Side-chain changes in a nanobody against cobyric acid synthase

The target was the cobBQ-type glutamine amidotransferase domain of Thermodesulfovibrio yellowstonii cobyric acid synthase: PVKIVVLRLRYISNFNDFEPLRFEPDTELMYSLKKEDLLSADIIIIPGSKKTFEDLKLLRELKIDQTLRELAKNGVEIIGICGGFQMLGEKLIDPYMVESSLREFDGIGLLPVETLFYPEKITTQVEGCLCSEPSIKITGYEIHKGITYGHLGLFKITRTSMNQTLFDGIVCGNVWGTYIHGIFESDSL

The starting binder was a 125-residue nanobody: QVQLQESGGGLVQPGGSLRLSCAASGFTFSSYAMSWVRQAPGEGREWVSYILLVSGRSYYADSVKGRFTIARDNVKNTLYLLMDSLKSDDTAVYYCARIRYDSNLPQGVDGIDVWGQGTQVTVSS

Predicted starting complex, target first:
């Protein structure tokens, strides 16, 4: 069976994002921060966080950031959702002190992106498609503080409450990330 | 007032080099991705390069890849474009540009909220 480990962050948000994966044949889903569980995983998911800097600091204290970098080199698939996507980037920049008293914090560095934290929260339903195969449709929602910069292009989405079309997410080898909650409910994905 | 002032343009022979500078003021420079855009006579504006906020990660249009280098100095609030191996096709007005904080589409011109006045680069024998 495919072993999926969702990191059990202290301030994890949207616990139900990953429940559809429990119903997939030949998958085992668990939540953990234990190194032995990570080492046995086929897929590691960094979930959304209500306090991204605090959870990233926790991961660094437990040296899980180092473990994730090693596992990515070995071909383990690593996925970041919302705050988890932000953590996978190279820099988290917080000039308005939305998340902490630090203005800048190093990310895990597995995705070539930077995130600027901003006080206004983006909350919207989204519809879209996978950029590499547009016939694959997705739906979900965003709820986050921050804008991520880079060569984004995993999904092309429309923010339905704002009638705004943009690119979301990025893939780098076996590592990818997105702001979209609920993407695992899509039958086509 | 938010301002971007370019300098360093001029006349250069094919194969030559120029270094463009852009002094930024009136905003927190390190909080914005930055871009260079050029406009040749009679043409639309063409994205050249952009650089992220603090990591120094940069991206280039295919037409300049390998010849141009974008850089920034967040202490001096200055954006740079080092242009090597210049060709006549590089003749254009080059603009320093600030990418709007809420834009995640930095390639192209649609996400730009502040433009400099431009500096002329002419490549001719």
């Amino acid at each position: 069976p495919v072993k999926i480990v969702v990191l059990r962050l202290r301030y994890i948000s949207n616990f139900n994002d990953f429940e559809p994966l429990r119903f997939e044949p030949d998958t085992e889903l668990m939540y953990s921060l234990k190194k032995e569980d990570l080492l046995s995983a086929d897929i590691i998911i960094i979930p959304g966080s209500k306090k991204t800097f605090e959870d990233l600091k926790l991961l660094r204290e437990l040296k899980i950031d180092q473990t994730l970098r090693e596992l990515a080199k070995n071909g383990v698939e690593i996925i970041g959702i919302c705050g988890g996507f932000q953590m996978l980037g190279e820099k988290l920049i917080d000039p308005y002190m939305v998340e902490s008293s630090l203005r800048e914090f190093d990310g895990i560095g597995l995705l070539p992106v930077e995130t600027l934290f901003y006080p206004e929260k983006i909350t919207t339903q989204v519809e879209g498609c996978l950029c590499s195969e547009p016939s694959i449709k997705i739906t979900g929602y965003e709820i986050h503080k921050g804008i991520t910069y880079g060569h984004l292009g995993l999904f092309k989405i429309t923010r339905t409450s704002m009638n705004q079309t943009l690119f979301d997410g990025i893939v780098c080898g076996n590592v990818w990330g997105t702001y979209i909650h609920g993407i695992f409910e899509s039958d086509s994905l | 007032q938010v301002q971007l002032q370019e300098s360093g343009g001029g006349l250069v022979q094919p194969g030559g080099s120029l270094r463009l500078s852009c002094a930024a003021s009136g905003f927190t420079f390190s909080s914005y991705a930055m871009s260079w855009v050029r406009q040749a006579p009679g043409e639309g504006r063409e994205w050249v390069s952009y650089i992220l906020l603090v990591s120094g990660r940069s991206y280039y249009a295919d037409s300049v890849k390998g010849r141009f280098t974008i850089a920034r100095d967040n202490v001096k609030n200055t954006l740079y474009l080092l242009m090597d191996s210049l060709k006549s096709d590089d003749t254009a007005v080059y603009y320093c540009a600030r990418i709007r904080y809420d834009s995640n589409l930095p390639q192209g011109v649609d996400g730009i909220d502040v433009w400099g006045q431009g500096t002329q680069v002419t490549v001719s024998s």

The site comprised target strands bearing Ile93, Glu114, Tyr149 and Phe167, and loops bearing Glu90, Pro112, Tyr118 and His151. The nanobody met it mainly through its CDR2 and CDR3 loops. Numbering here is sequential along each chain and follows no antibody scheme.

All structures and binding effects were computed estimates that experiments would have to confirm. Each variant changed only nanobody residues and was compared with the baseline, the best design up to that point.

The first variant put arginine in place of Leu53, a CDR2 residue that lay against target Ile93 and Tyr149 and made a backbone hydrogen bond to Glu114. After this change, the nanobody was predicted to hold the target more loosely than the baseline did. No reliable pose emerged, but a charged group probably suited these largely nonpolar neighbours less than leucine had.

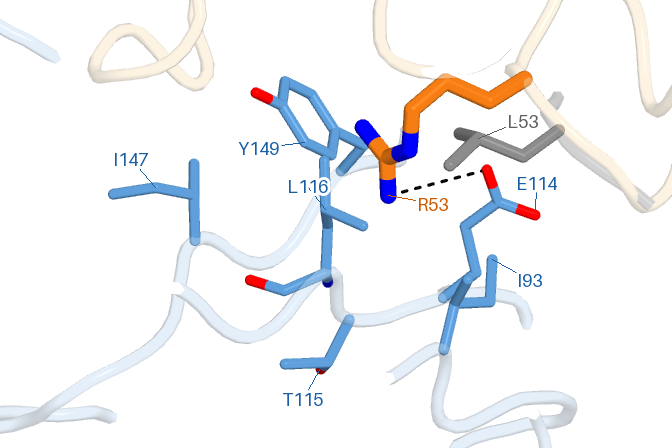
Arginine in place of Leu53 near target Ile93, Glu114 and Tyr149, with the old side chain gray, the new one orange and target residues blue. Each close-up shows one of several predicted models, with close polar atoms joined by dashes; some don't hold up in repeat predictions, and the text doesn't count them.

Next came lysine in place of Arg57 and isoleucine in place of Asn104. Arg57, in CDR2, formed a salt bridge with target Glu90 and touched Pro112, while Asn104, in CDR3, touched target Leu152 and Leu166 and hydrogen-bonded to the Phe167 backbone. Following these changes, predicted binding was reduced. The new contacts were uncertain, and neither change could be singled out.

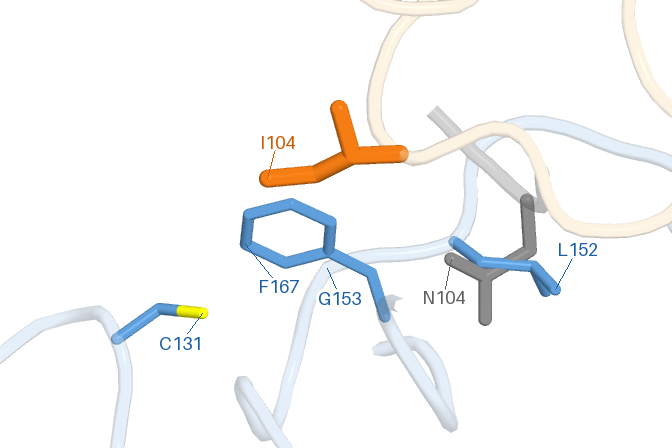
Isoleucine in place of Asn104 near target Leu152 and Phe167, with the old binder laid onto the new pose.

Another variant combined phenylalanine in place of Ser30, proline in place of Leu53 and serine in place of Leu105. Ser30, in CDR1, had no steady partner, whereas Leu53 met target Ile93 and Tyr149, and Leu105, in CDR3, met target Phe167. Computed affinity worsened. The pose was unresolved, although losing both leucines may have cost nonpolar contact.

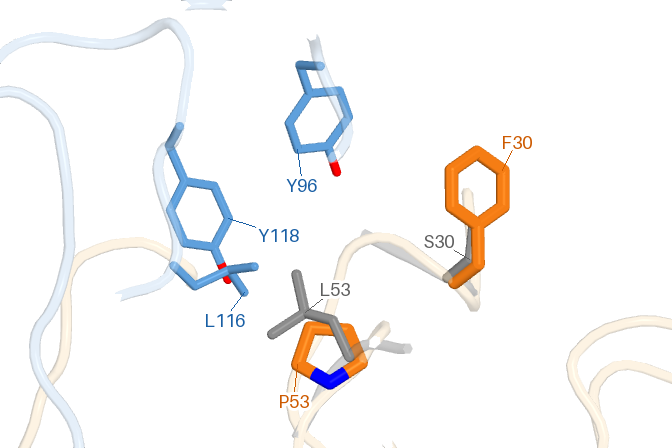
Proline in place of Leu53 and phenylalanine in place of Ser30 near target Tyr96, Leu116 and Tyr118, with the old binder superimposed on the new pose.

Methionine in place of Leu105 altered only the side chain facing target Phe167. In terms of predicted binding, this was neither a gain nor a loss, and the baseline stayed. Methionine still touched Phe167, suggesting that one nonpolar side chain could stand in for another. Nanobody Tyr50 and Asn104 gained contacts, while Leu53 and Val54 lost some.

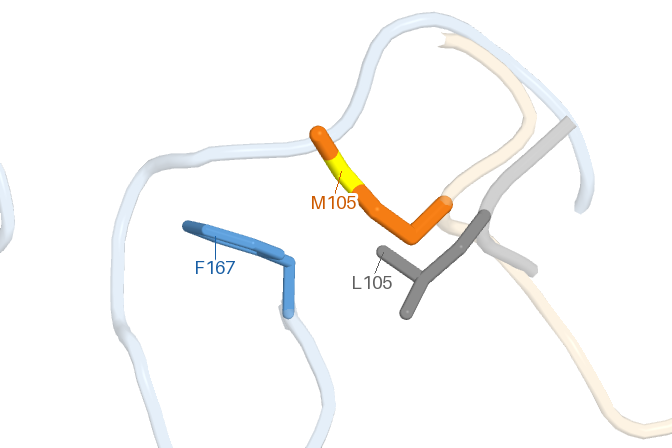
Methionine in place of Leu105 beside target Phe167.

Leucine in place of Tyr59 replaced a CDR2 ring that rested on target His151. With this change, the modelled hold on the target was looser than the baseline's. Leucine could not be placed reliably, but a flat aromatic ring plausibly fitted against histidine better than a branched chain.

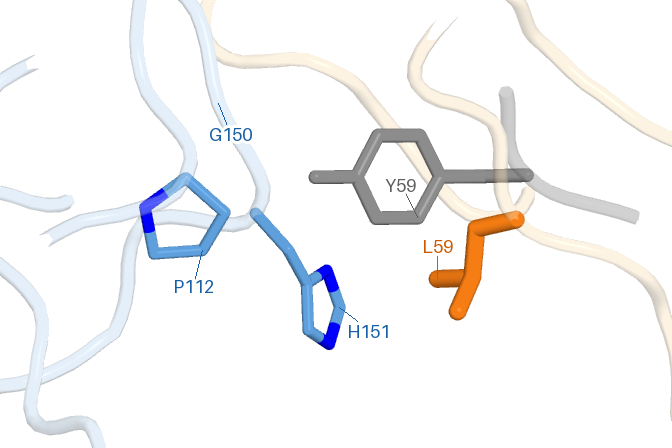
Leucine in place of Tyr59 near target Pro112, Gly150 and His151.

Proline in place of Leu53, beside target Ile93, was then paired with arginine in place of Tyr101. That CDR3 tyrosine touched target Tyr118 and made a backbone hydrogen bond to Tyr149. Following both changes, predicted binding was essentially unaltered, and the pair was not kept. Without a dependable structure, neutral changes could not be told from opposing ones.

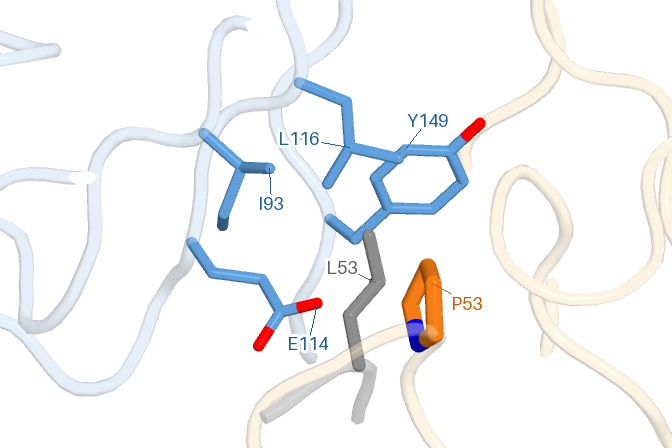
Proline in place of Leu53 near target Ile93, Glu114, Leu116 and Tyr149.

Proline in place of Leu53 also appeared with asparagine in place of Ser31 and arginine in place of Gln107. Ser31, in CDR1, grazed target Pro95 and Leu116, and Gln107, in CDR3, touched and hydrogen-bonded to target His151. Estimated affinity fell. The uncertain pose left the cause open.

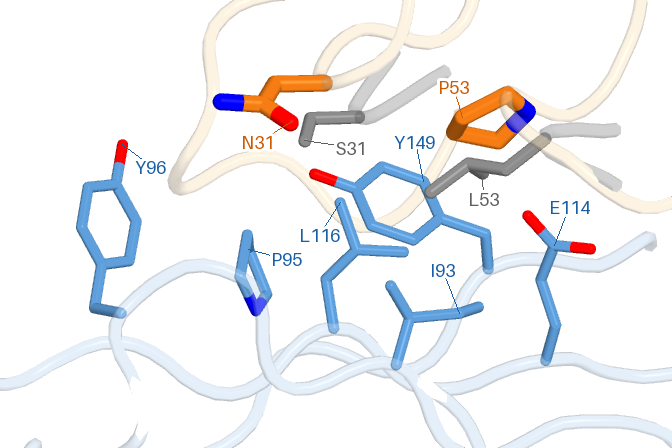
Proline in place of Leu53 and asparagine in place of Ser31 near target Ile93, Pro95, Leu116 and Tyr149.

Proline in place of Leu105 revisited the contact with target Phe167. For predicted binding, it was neither an advance nor a setback, so leucine remained. Its contacts were unresolved, but the result suggested that this position did not require a long side chain.

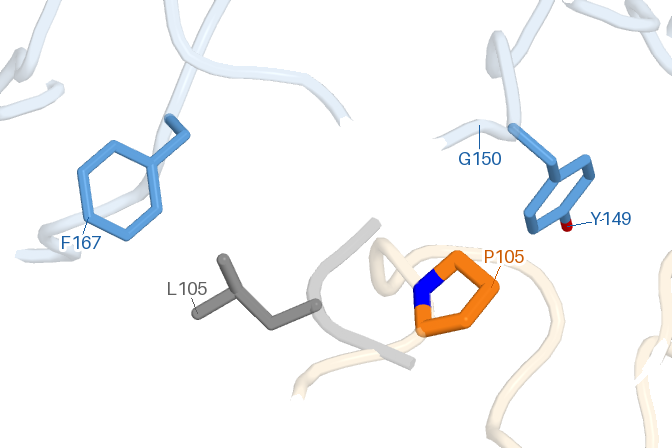
Proline in place of Leu105 near target Tyr149, Gly150 and Phe167.

Asparagine in place of Ser31 and proline in place of Leu53 returned, now with asparagine in place of Gly108, a CDR3 residue without a steady target partner. After these changes, the nanobody was expected to hold on more loosely than the baseline. No trustworthy pose explained why, though adding proline and removing glycine could both have restricted the backbone.

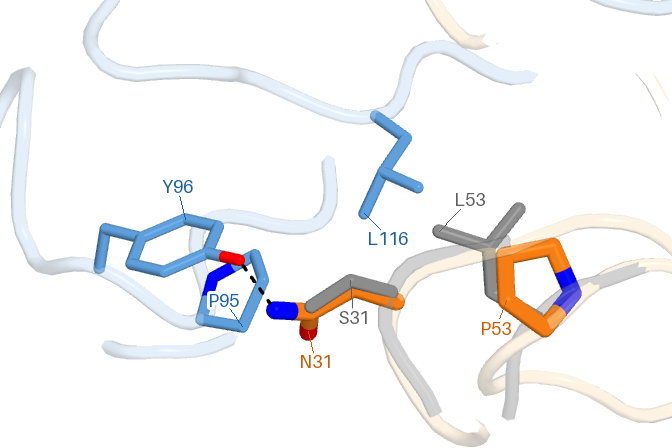
Asparagine in place of Ser31 and proline in place of Leu53 near target Pro95, Tyr96 and Leu116, with the old binder laid onto the new pose.

A CDR1 variant carried isoleucine in place of Ser31, which brushed target Pro95 and Leu116, and serine in place of Ala33, which brushed target Tyr149. Following this pair, computed binding was reduced. Added bulk at nanobody position 31 or polarity at 33 might have been responsible, but the pose was too uncertain to say.

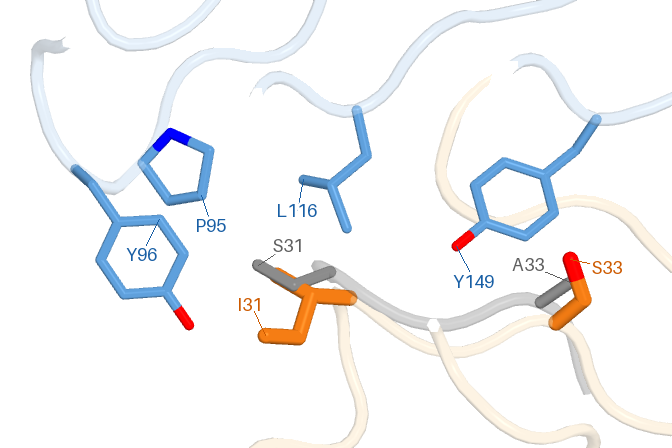
Isoleucine in place of Ser31 and serine in place of Ala33 near target Pro95, Leu116 and Tyr149.

Phenylalanine in place of Ala33 put a ring where a methyl group had just reached target Tyr149. Predicted affinity worsened. The ring may have been too large for the space, although no reliable structure confirmed this.

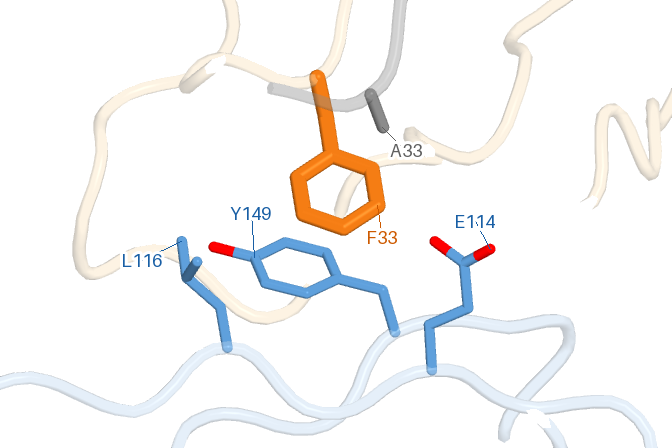
Phenylalanine in place of Ala33 near target Glu114, Leu116 and Tyr149.

The next variant had threonine in place of Ser31, leucine in place of Arg57 and proline in place of Tyr101. On the target, the old residues had respectively skimmed Pro95 and Leu116, paired with Glu90, and met Tyr118 and Tyr149. In terms of predicted binding, this was a large improvement, and it became the baseline.

Leu57 lay against target Glu90, Pro112 and Val113. Thr31 made only light contacts, and Pro101 lost target Tyr118 but kept the backbone bond to Tyr149. Nanobody Tyr50 and Leu52 gained packing on target His151 and Val113, respectively. Leucine's fit may have outweighed the lost salt bridge, since charged groups pay a price for shedding water, but no variant isolated that change.

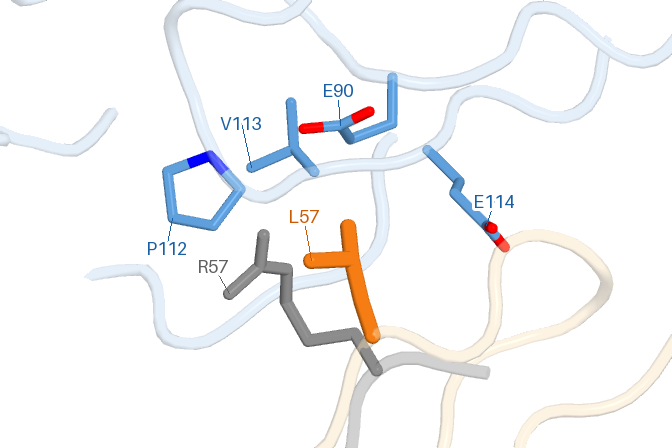
Leucine in place of Arg57 near target Glu90, Pro112 and Val113.

Onto this baseline went isoleucine in place of Ala33, methionine in place of Val54 and asparagine in place of Gly56. Ala33 now rested on target Tyr149. In CDR2, Val54 touched target Lys91 and Ile93 and made a backbone bond to Glu114, which nanobody Gly56 grazed. After these changes, the modelled hold was about as tight as before, and none was kept. Ile33 and Asn56 retained their predecessors' partners, while Met54 lost target Lys91. Nanobody Ser55 picked up target Glu90 and Lys91 as Asn104 lost target Leu152, so gains and losses perhaps cancelled.

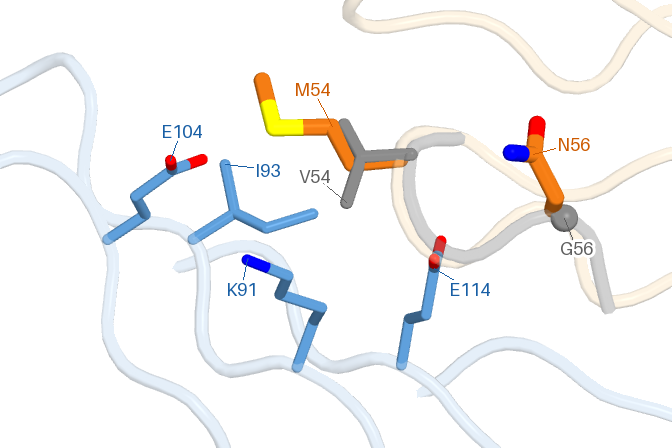
Methionine in place of Val54 and asparagine in place of Gly56 near target Lys91, Ile93 and Glu114.

In CDR3, alanine in place of Pro101 came with histidine in place of Pro106. Pro101 made the backbone bond to target Tyr149, and Pro106 scarcely reached target Gly150. Following these changes, predicted binding was slightly enhanced, and both were carried forward. Ala101 kept the bond, and His106 brushed target His151. Nanobody Leu105 moved from target Phe167 to Tyr149 and Gly150, while Asn104 lost target Leu152. Removing the prolines may have let the loop settle differently.

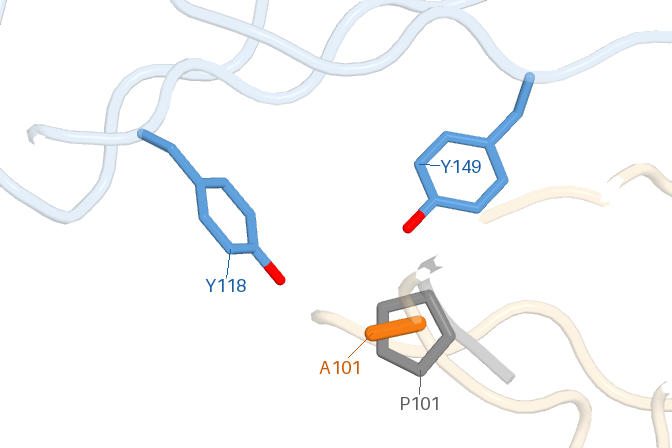
Alanine in place of Pro101 near target Tyr118 and Tyr149.

Asparagine in place of Val54 introduced an amide where valine lay against target Lys91 and Ile93. Computed affinity declined, so valine stayed. Asn54 kept target Ile93 and the Glu114 backbone bond and added a hydrogen bond to target Glu104, but lost Lys91. Among other shifts, nanobody Leu52 lost target Gly150. The new bond probably failed to repay the cost of partly burying a polar group.

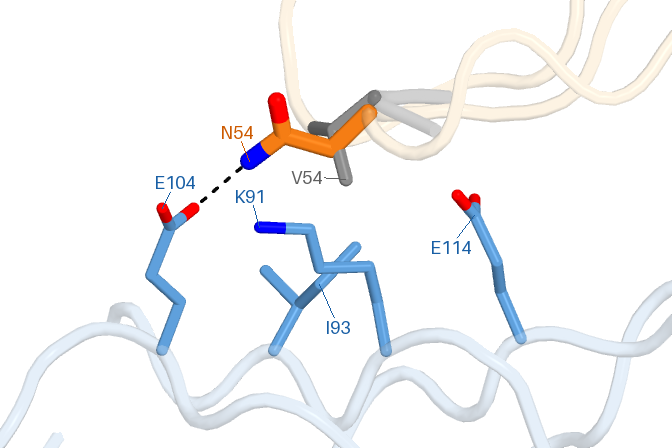
Asparagine in place of Val54 near target Lys91, Ile93, Glu104 and Glu114.

Arginine in place of Ala101 lengthened a residue whose only contact was the backbone bond to target Tyr149. In terms of predicted binding, it was a slight improvement over the baseline and was kept. Arg101 preserved that bond, and it both packed against and hydrogen-bonded to target Tyr118. Its long chain and polar tip likely supplied the reach and bonding that alanine lacked.

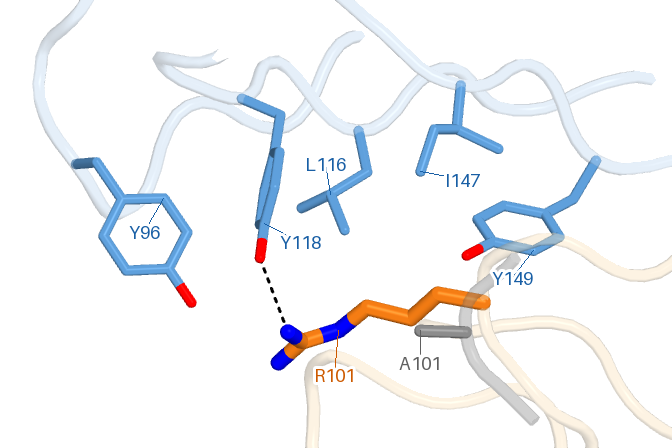
Arginine in place of Ala101 near target Tyr96, Tyr118 and Tyr149.

The best design overall carried threonine in place of Ser31, leucine in place of Arg57, arginine in place of Tyr101 and histidine in place of Pro106. It was predicted to bind far better than the start, with moderate confidence in the modelled interface.

Its sequence was: QVQLQESGGGLVQPGGSLRLSCAASGFTFSTYAMSWVRQAPGEGREWVSYILLVSGLSYYADSVKGRFTIARDNVKNTLYLLMDSLKSDDTAVYYCARIRRDSNLHQGVDGIDVWGQGTQVTVSS

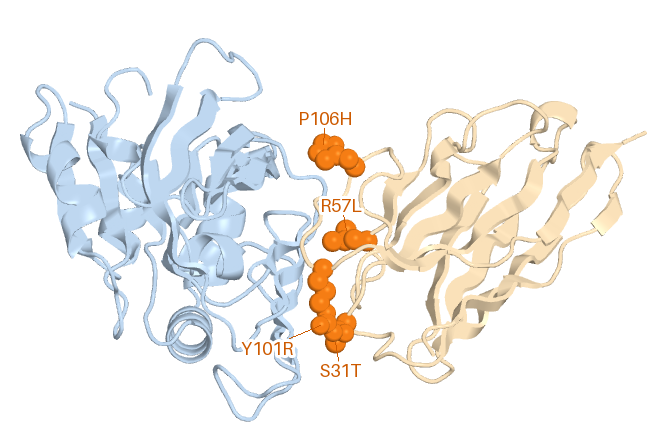
The final complex, with the target pale blue, the binder pale orange and side chains differing from the start as orange spheres.

The predictions favored a largely nonpolar CDR2, with leucines at nanobody positions 52, 53 and 57, valine or possibly methionine at 54, and hydrogen bonds from 53 through 55 to target Glu114. Nanobody Tyr50 and Tyr59 supplied aromatic partners for target His151. In CDR3, the predictions favored a backbone bond from position 101 to target Tyr149, with arginine reaching target Tyr118, while position 105 accepted several nonpolar side chains. They disfavored arginine at nanobody position 53, asparagine at 54, leucine at 59 and phenylalanine at 33. Proline at 53 never featured in a predicted gain, though it, like the favored leucine at 57, was tested only alongside other changes.